Engineer: The target is shikimate kinase 1 from Proteus: MENIVYLIGPRGAGKTTVGKALSLSLNHEFIDTDYWITNKYQQTISSMVENKGWDFFRKIESEALIQVSQPNRVISTGGGMILADNNRAYMKSKGVTIYLQASLETLVSRLSDDPNVAQRPSLTGQTLLSEIQSVLTEREALYLQCSDIIVDAGLSISEIIKTILTKLPK

The starting binder is an 85-residue minibinder: SKEEVIEEMLEILAEIKEANQKSEEAFIRAYLAYIKAHPGDKSPESKKIHKISDKIADKFVSIERELNAYELELKQLREKVRRQQ

This is the structural model for those sequences.
């Protein structure tokens, strides 16, 4: 193990905020794979998917996972990172995975407070709840299967960090 | 020129991003130090500190994401302008 911590969980679970705090507590570098990808390719994920499809993006996401997995890092992964069998196996072989588990209510609340999300009237307003529920229903088993540690994302950052630090291997 | 304006905007944006990152790190370090110094404190004051601190931490991330998005837009616009000569 190269002292790598992966944060997994759905969009809105707070992986970036928790990840930054955890990385400072561990004196580790923080990497967000979605930002790493958009910065490398100078495109949004939406643009990549619109132009070349999800299969293309998932391949890039898997390549990014391998490239960012360096010693002494806290890595926040995109919500769909766990979809590929190879990504799950890779993370389990390289480090400790932490699932920031959030309730439907928590995710809806956090995502609906985003002004950009609230300004997507027909698709966002009508389908936000059902999209989040569908994501959780389809992916929860994979998040659980992939995780070494599960933490309630509804807790305060202090409680989340305390729980993680207690459970991480020494 | 359009390119010169975009370059200046990107320069200023980089300064704002760095300042946001430095402030975020300092804030999180102070908050982690507070947590370490007050284990298990359940007082109303401590609960307020946690609640406000969580909101501030989330705000730094939100600002960073917006700044990153604007930076990407400006870089793409710069490429378009460069190609048009």
């Amino acid at each position: 193990m190269e002292n790598i911590v992966y944060l997994i969980g759905p969009r809105g679970a707070g992986k970036t905020t928790v990840g930054k705090a955890l990385s400072l507590s561990l004196n580790h570098e923080f990497i967000d794979t979605d930002y790493w990808i958009t910065n490398k390719y100078q495109q949004t994920i939406s643009s990549m998917v619109e132009n070349k499809g999800w299969d293309f993006f998932r391949k890039i996401e898997s390549e990014a996972l391998i490239q960012v997995s360096q010693p002494n890092r806290v890595i926040s992964t995109g919500g769909g990172m766990i979809l590929a069998d190879n990504n799950r196996a890779y993370m389990k072989s390289k480090g400790v995975t932490i699932y920031l588990q959030a309730s439907l209510e928590t995710l809806v609340s956090r995502l609906s407070d985003d002004p950009n999300v609230a300004q997507r009237p027909s698709l966002t307003g009508q389908t936000l709840l059902s999209e989040i529920q569908s994501v959780l229903t389809e992916r929860e088993a994979l998040y659980l299967q992939c995780s070494d540690i599960i933490v309630d994302a509804g807790l305060s950052i202090s409680e989340i960090i305390k729980t993680i630090l207690t459970k991480l291997p020494k | 020129s359009k390119e010169e304006v975009i370059e200046e905007m990107l320069e200023i944006l980089a300064e704002i991003k760095e300042a946001n990152q430095k402030s975020e790190e300092a804030f999180i370090r102070a908050y982690l130090a507070y947590i370490k110094a007050h284990p298990g404190d359940k007082s109303p004051e401590s609960k307020k500190i946690h609640k406000i601190s969580d909101k501030i931490a989330d705000k730094f991330v939100s600002i960073e994401r917006e700044l990153n998005a604007y930076e990407l837009e400006l870089k793409q616009l710069r490429e378009k302008v460069r190609r048009q000569q």

Where do they meet?

Analyst: Binder helix 1 lies across the target's helical Lys20, Ala21 and Leu24. Helix 2 runs from target Ile157, past Thr16 and Thr17, to the Gln42–Thr44 loop. Structures and binding effects here are computed estimates, untested by experiment.

Engineer: The first variant swaps binder alanine 57 to leucine and lysine 75 to arginine. Ala57 grazes target Thr17 and Ile157; Lys75 grazes target Asn39 and Gln42.

Analyst: The pair is predicted to be harmless, without a gain, so the starting design stays. Leu57 packs against target Ile157, while Arg75 remains peripheral.

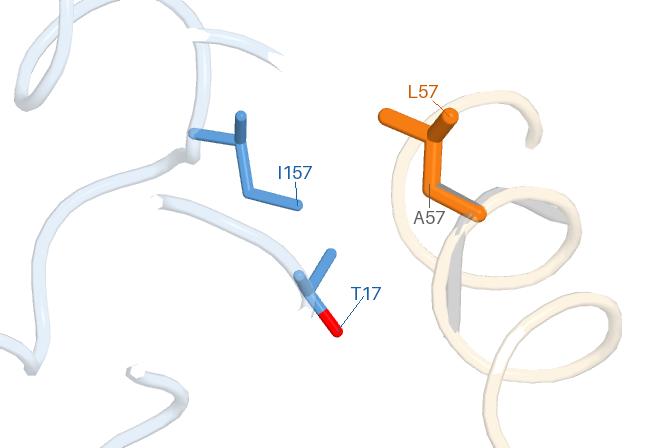
Alanine 57 to leucine near target Thr17 and Ile157, with the old side chain gray, the new orange and target residues blue. The close-ups each come from a single predicted structure, whose polar contacts are dashed; only those that persist from model to model count as bonds in the text.

Engineer: What about alanine 57 to leucine with aspartate 58 to tyrosine? Asp58 hydrogen-bonds to target Thr17.

Analyst: This is predicted to be helpful and becomes the current lead. Tyr58 packs against target Thr17 and Ile157 and hydrogen-bonds to Arg110, though binder His50 loses its bond to target Ser158. Since Leu57 brings no gain in the previous pairing, tyrosine's broad ring and hydroxyl probably matter, perhaps with leucine's help.

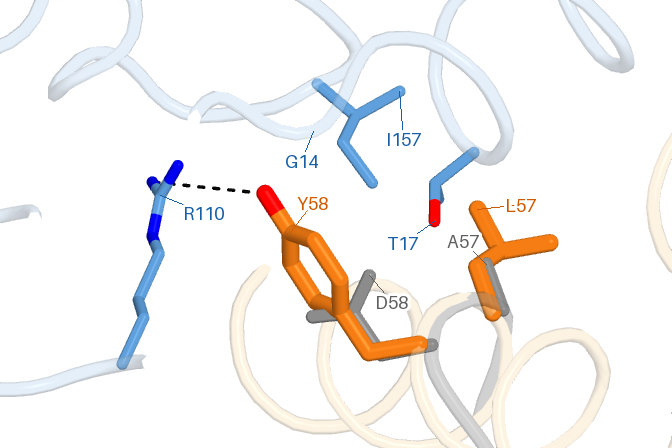
Aspartate 58 to tyrosine and alanine 57 to leucine, near target Thr17, Arg110 and Ile157.

Engineer: Next, isoleucine 28 to glutamate and glutamine 76 to glutamate. Ile28 covers target Lys20, Ala21 and Leu24; Gln76 bonds to the target's Gln42 backbone.

Analyst: The prediction is harmful. Glu28 loses target Ala21, and Glu76 loses contact altogether. A charge likely suits that nonpolar patch poorly, and glutamate lacks glutamine's hydrogen-bond donor.

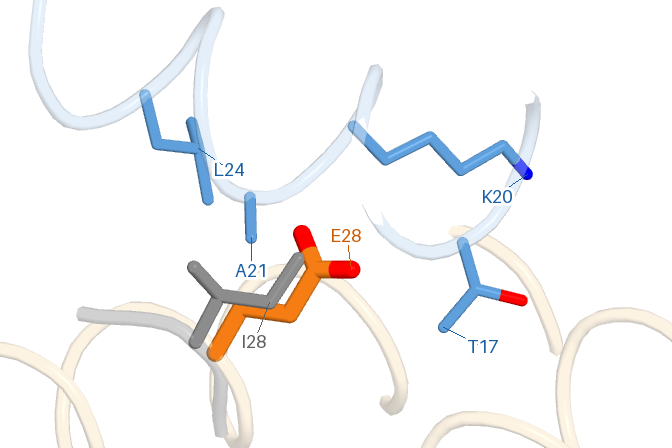
Isoleucine 28 to glutamate beside target Lys20, Ala21 and Leu24.

Engineer: And arginine 65 to valine, glutamate 66 to aspartate and glutamine 76 to arginine? Arg65 bonds to target Thr16, Glu66 brushes target Asn116, and Gln76 holds the target loop.

Analyst: Together they are predicted to be harmful. Val65 rests on target Asn116 instead, Asp66 stays marginal, and Arg76 disengages. Losing the loop bond may contribute, as may valine's weaker preference for helices.

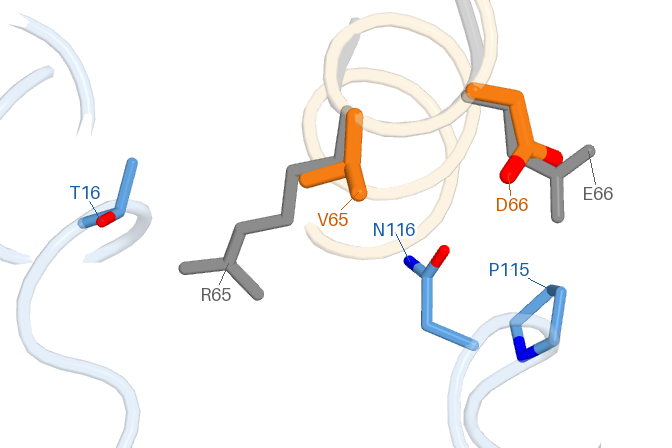
Arginine 65 to valine and glutamate 66 to aspartate, near target Thr16, Pro115 and Asn116.

Engineer: Take leucine 57 to proline and valine 61 to isoleucine. Leu57 contacts target Ile157, and Val61 sits on target Thr16 and Thr17.

Analyst: These are predicted to be very harmful. Both positions keep their contacts and Ile61 adds target Lys20, but helix 1 loses some packing. Proline, which breaks a helix's backbone hydrogen bonding, is the likelier cause.

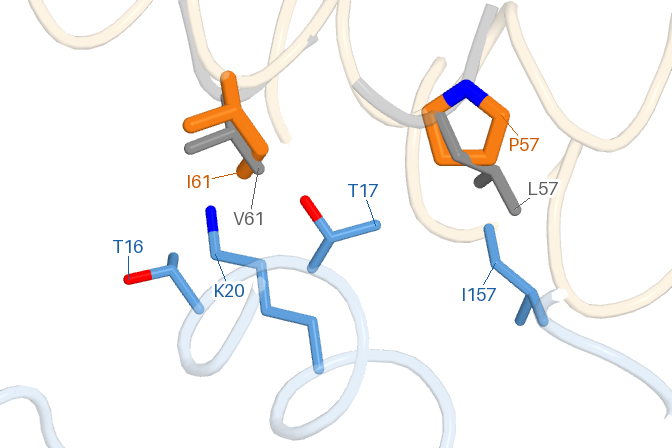
Valine 61 to isoleucine and leucine 57 to proline, by target Thr16, Thr17, Lys20 and Ile157.

Engineer: Now lysine 17 to proline, glutamate 71 to lysine and leucine 72 to glutamine. The first two skim target Tyr35; Leu72 lies against target Gln42, Gln43 and Thr44.

Analyst: Strongly harmful, the predictions say. Binder Pro17 and Lys71 make no lasting contact, Gln72 keeps only target Thr44, and Gln76 loses its bond. A disturbed helix 1 and weaker loop packing could both contribute.

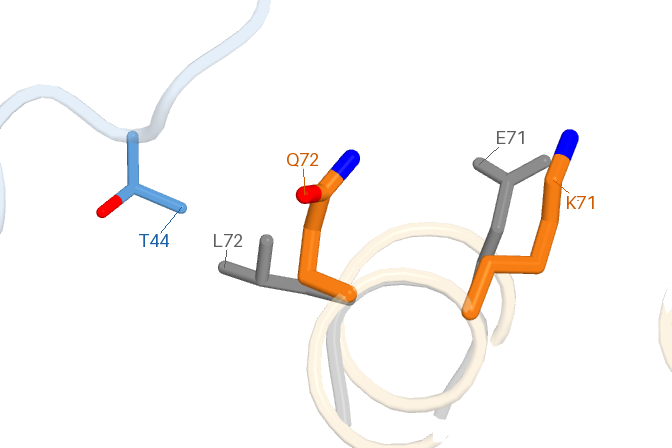
Leucine 72 to glutamine and glutamate 71 to lysine near target Thr44, with the old binder overlaid on the new pose.

Engineer: How about glutamate 24 to arginine and tyrosine 31 to phenylalanine? Binder Glu24 forms a salt bridge with target Lys20, and Tyr31 just reaches target Ser158.

Analyst: The variant is predicted to be very harmful. Phe31 packs on target Ser158, but Arg24 places a positive charge beside target Lys20. Repulsion replacing attraction is the probable explanation.

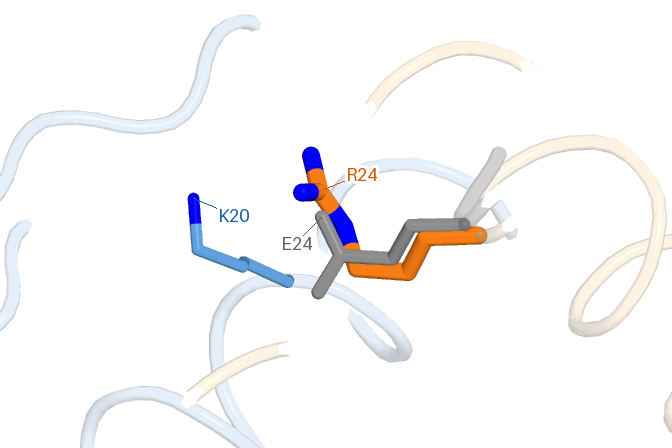
Glutamate 24 to arginine beside target Lys20.

Engineer: Consider valine 61 to alanine, glutamate 64 to glutamine and asparagine 68 to threonine. Val61 covers the two target threonines, Glu64 also pairs with target Lys20, and Asn68 meets target Tyr35.

Analyst: That trio is predicted to be harmful. Ala61 hardly reaches target Thr17, and the other two lose contact. Less bulk and a missing charge plausibly weaken the middle of helix 2's interface.

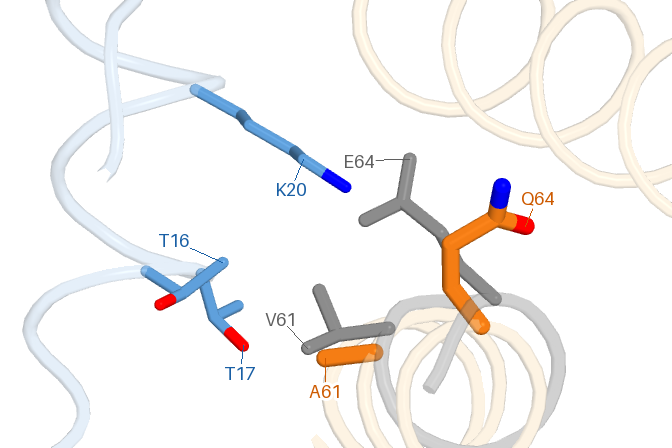
Valine 61 to alanine and glutamate 64 to glutamine, near target Thr16, Thr17 and Lys20.

Engineer: What of histidine 50 to tyrosine and leucine 57 to methionine? His50 now only brushes target Ser158, while Leu57 leans on target Ile157.

Analyst: They are predicted to be harmless but no better, so the current lead stands. Tyr50 packs against target Ser158, and Met57 keeps Ile157. Flexible, nonpolar methionine seems a fair substitute for leucine.

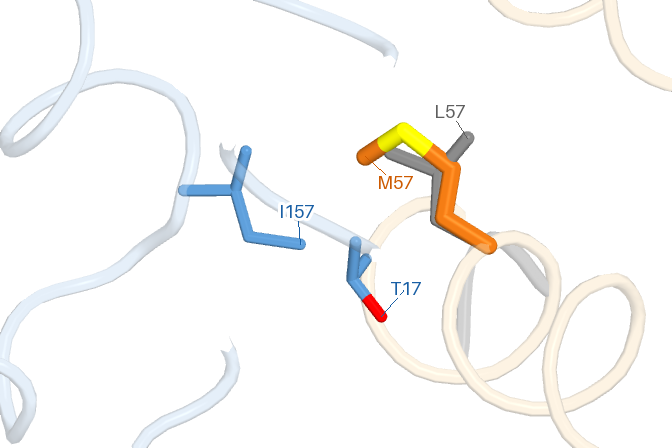
Leucine 57 to methionine near target Thr17 and Ile157.

Engineer: Then glutamate 25 to valine and aspartate 54 to tryptophan. Glu25 touches target Leu24; Asp54 packs against target Ser156 and Ile157, bonding to the latter's backbone.

Analyst: The predicted effect is harmful. Val25 nearly loses target Leu24. Trp54 spreads onto target Gly14, Thr17, Val18 and Arg110 and trades its backbone bond for one to Leu155, while binder Tyr58 loses its Thr17 packing and Arg110 bond. The bulky ring may be competing with that tyrosine.

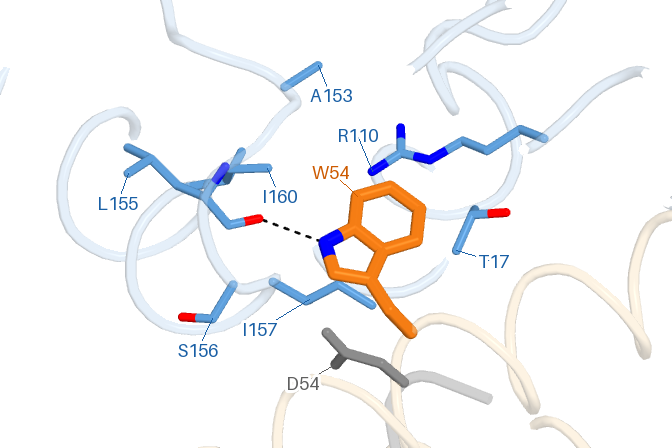
Aspartate 54 to tryptophan among target Thr17, Arg110, Leu155, Ser156 and Ile157.

Engineer: Suppose leucine 57 to tyrosine, glutamate 71 to serine and glutamine 76 to aspartate. These touch target Ile157, Tyr35 faintly, and the Gln42 backbone, respectively.

Analyst: This set is predicted to be severely harmful. Tyr57 reaches target Thr17 and Ala21 and bonds to their backbones, but helix 1 sheds packing on target Lys20 and Leu24. The ring may crowd that helix, though Ser71 and Asp76 also lose contact.

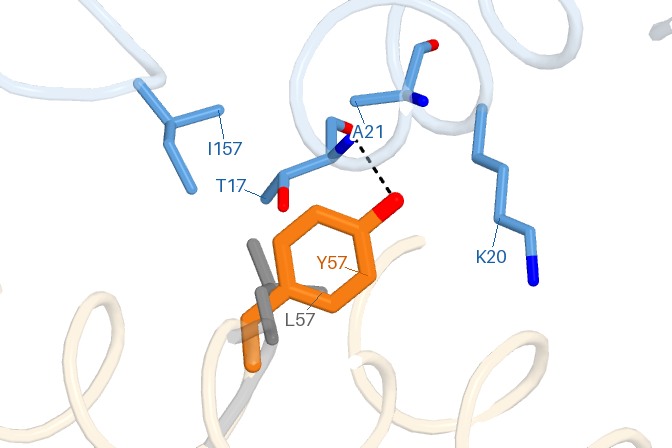
Leucine 57 to tyrosine among target Thr17, Lys20, Ala21 and Ile157.

Engineer: And glutamate 24 to aspartate with arginine 65 to asparagine? Those residues hold target Lys20 and Thr16, respectively.

Analyst: Harmless is the prediction, with no change of lead. Asp24 preserves the salt bridge, suggesting charge matters more than length there. Asn65 gives up target Thr16, so that bond looks dispensable.

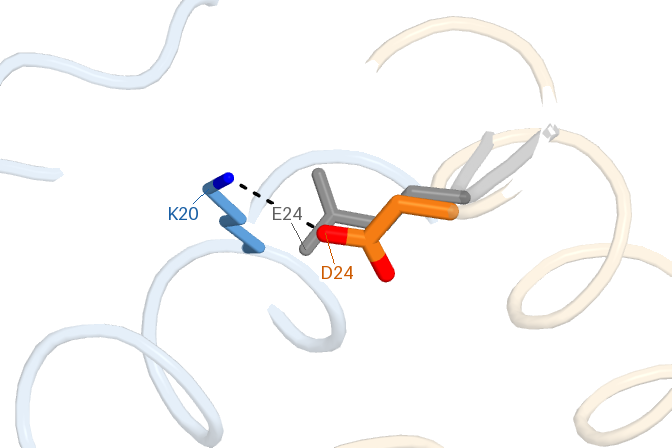
Glutamate 24 to aspartate beside target Lys20.

Engineer: Next come glutamate 24 to tryptophan, glutamate 66 to leucine and lysine 75 to asparagine. Glu24 pairs with target Lys20; the others graze target Asn116 and Gln42.

Analyst: They are predicted to be very harmful. Trp24 covers target Lys20, Ala21 and Leu24, Leu66 meets target Pro115, and Asn75 bonds to target Gln42. Yet the salt bridge disappears and binder Glu25, Ile28 and Leu32 lose packing, which probably outweighs those additions.

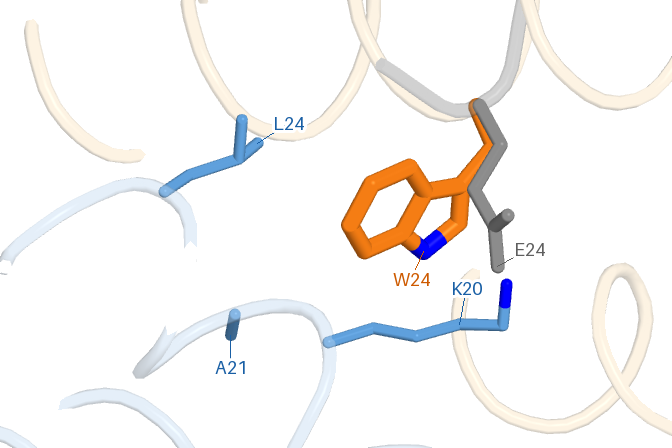
Glutamate 24 to tryptophan against target Lys20, Ala21 and Leu24.

Engineer: What about arginine 29 to tyrosine and leucine 72 to glycine? Arg29 skims target Leu24 in the current lead, and Leu72 rests on the target loop.

Analyst: This pairing is predicted to be harmful. Tyr29 packs against target Leu24, but Gly72 contacts nothing and Gln76 loses its bond. Glycine removes the side chain and may loosen the helix too.

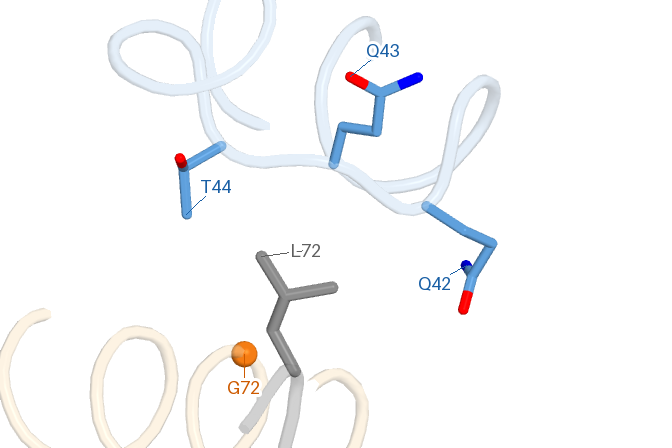
Leucine 72 to glycine opposite target Gln42, Gln43 and Thr44.

Engineer: Now leucine 57 to asparagine and tyrosine 58 to leucine. Both old residues touch target Ile157, and Tyr58 also engages target Thr17 and Arg110.

Analyst: The swaps are predicted to be highly harmful. Asn57 still meets target Ile157, but Leu58 keeps only Thr17, and binder Asp54 loses its backbone bond. Leucine lacks tyrosine's reach and hydroxyl, and polar asparagine likely suits isoleucine poorly.

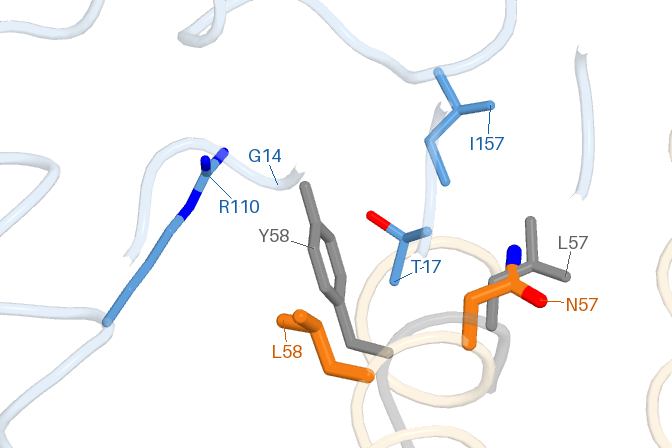
Tyrosine 58 to leucine and leucine 57 to asparagine, near target Thr17, Arg110 and Ile157.

Engineer: How about methionine 9 to lysine, asparagine 20 to histidine and glycine 40 to aspartate? The first two sit in binder helix 1, the third in a loop, and none steadily touches the target.

Analyst: The combination is predicted to be helpful and becomes the current lead. The new residues make no steady contact either, though binder Arg29 regains packing on target Leu24. That also happens in poorer variants, so the contacts leave the gain unexplained.

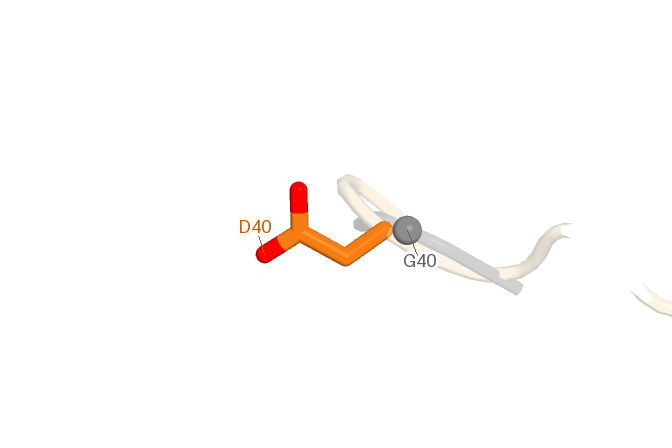
Glycine 40 to aspartate, with no target residue near enough to draw.

Engineer: Take isoleucine 28 to lysine, aspartate 54 to valine and glutamate 64 to serine. Ile28 covers the target's Ala21–Leu24 patch, Asp54 bonds to the target's Ile157 backbone, and Glu64 pairs with target Lys20.

Analyst: These are predicted to be very harmful, and the binder's placement becomes too uncertain to assign contacts. Removing a nonpolar anchor, a hydrogen-bond acceptor and a charge together may simply cost too much.

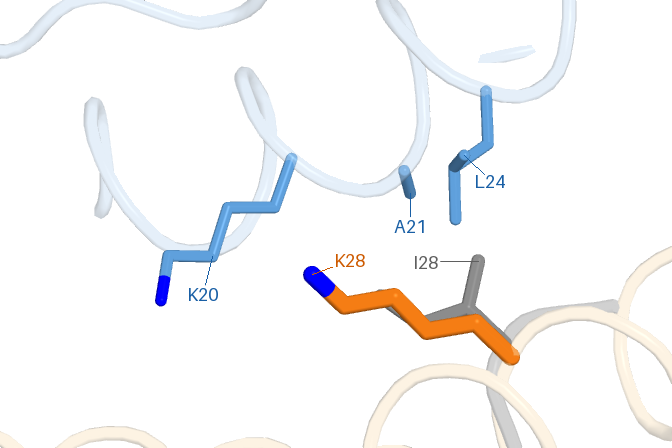
Isoleucine 28 to lysine near target Lys20, Ala21 and Leu24, with the variant overlaid on the earlier design's pose.

Engineer: Which design comes out best overall?

Analyst: The one carrying Lys9, His20, Asp40, Leu57 and Tyr58. It is predicted to be far better than the start, with a confidently modelled interface: SKEEVIEEKLEILAEIKEAHQKSEEAFIRAYLAYIKAHPDDKSPESKKIHKISDKILYKFVSIERELNAYELELKQLREKVRRQQ

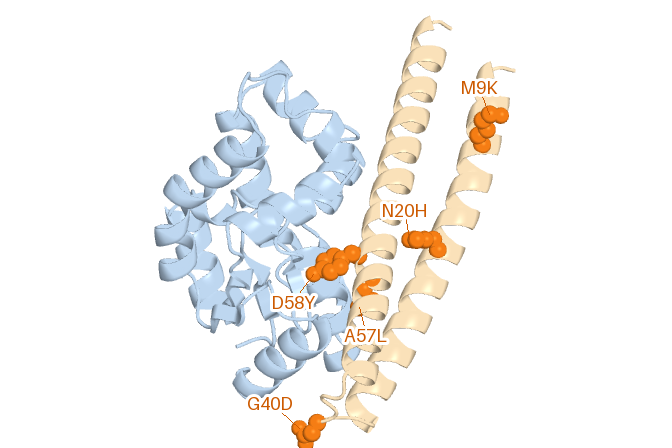
The final complex, with the target pale blue, the binder pale orange and side chains changed from the start as orange spheres.

Engineer: So what does this target want from a binder?

Analyst: The swaps come in groups, so individual roles are inferred. The predictions favor acidic residues at binder positions 24 and 64 around target Lys20, and nonpolar Ile28 and Leu32 over target Leu24. On helix 2, they favor Asp54 bonding to the target's Ile157 backbone, leucine or methionine at 57, Tyr58 reaching target Arg110, and Val61 on the target threonines. Binder Leu72 and Gln76 hold the target's Gln42 loop, while positions 50 and 65 look more forgiving.

They disfavor prolines within the helices, positive charge beside target Lys20, a charged residue at binder 28, and large rings at binder 24, 54 or 57, where added contacts come at the expense of existing ones.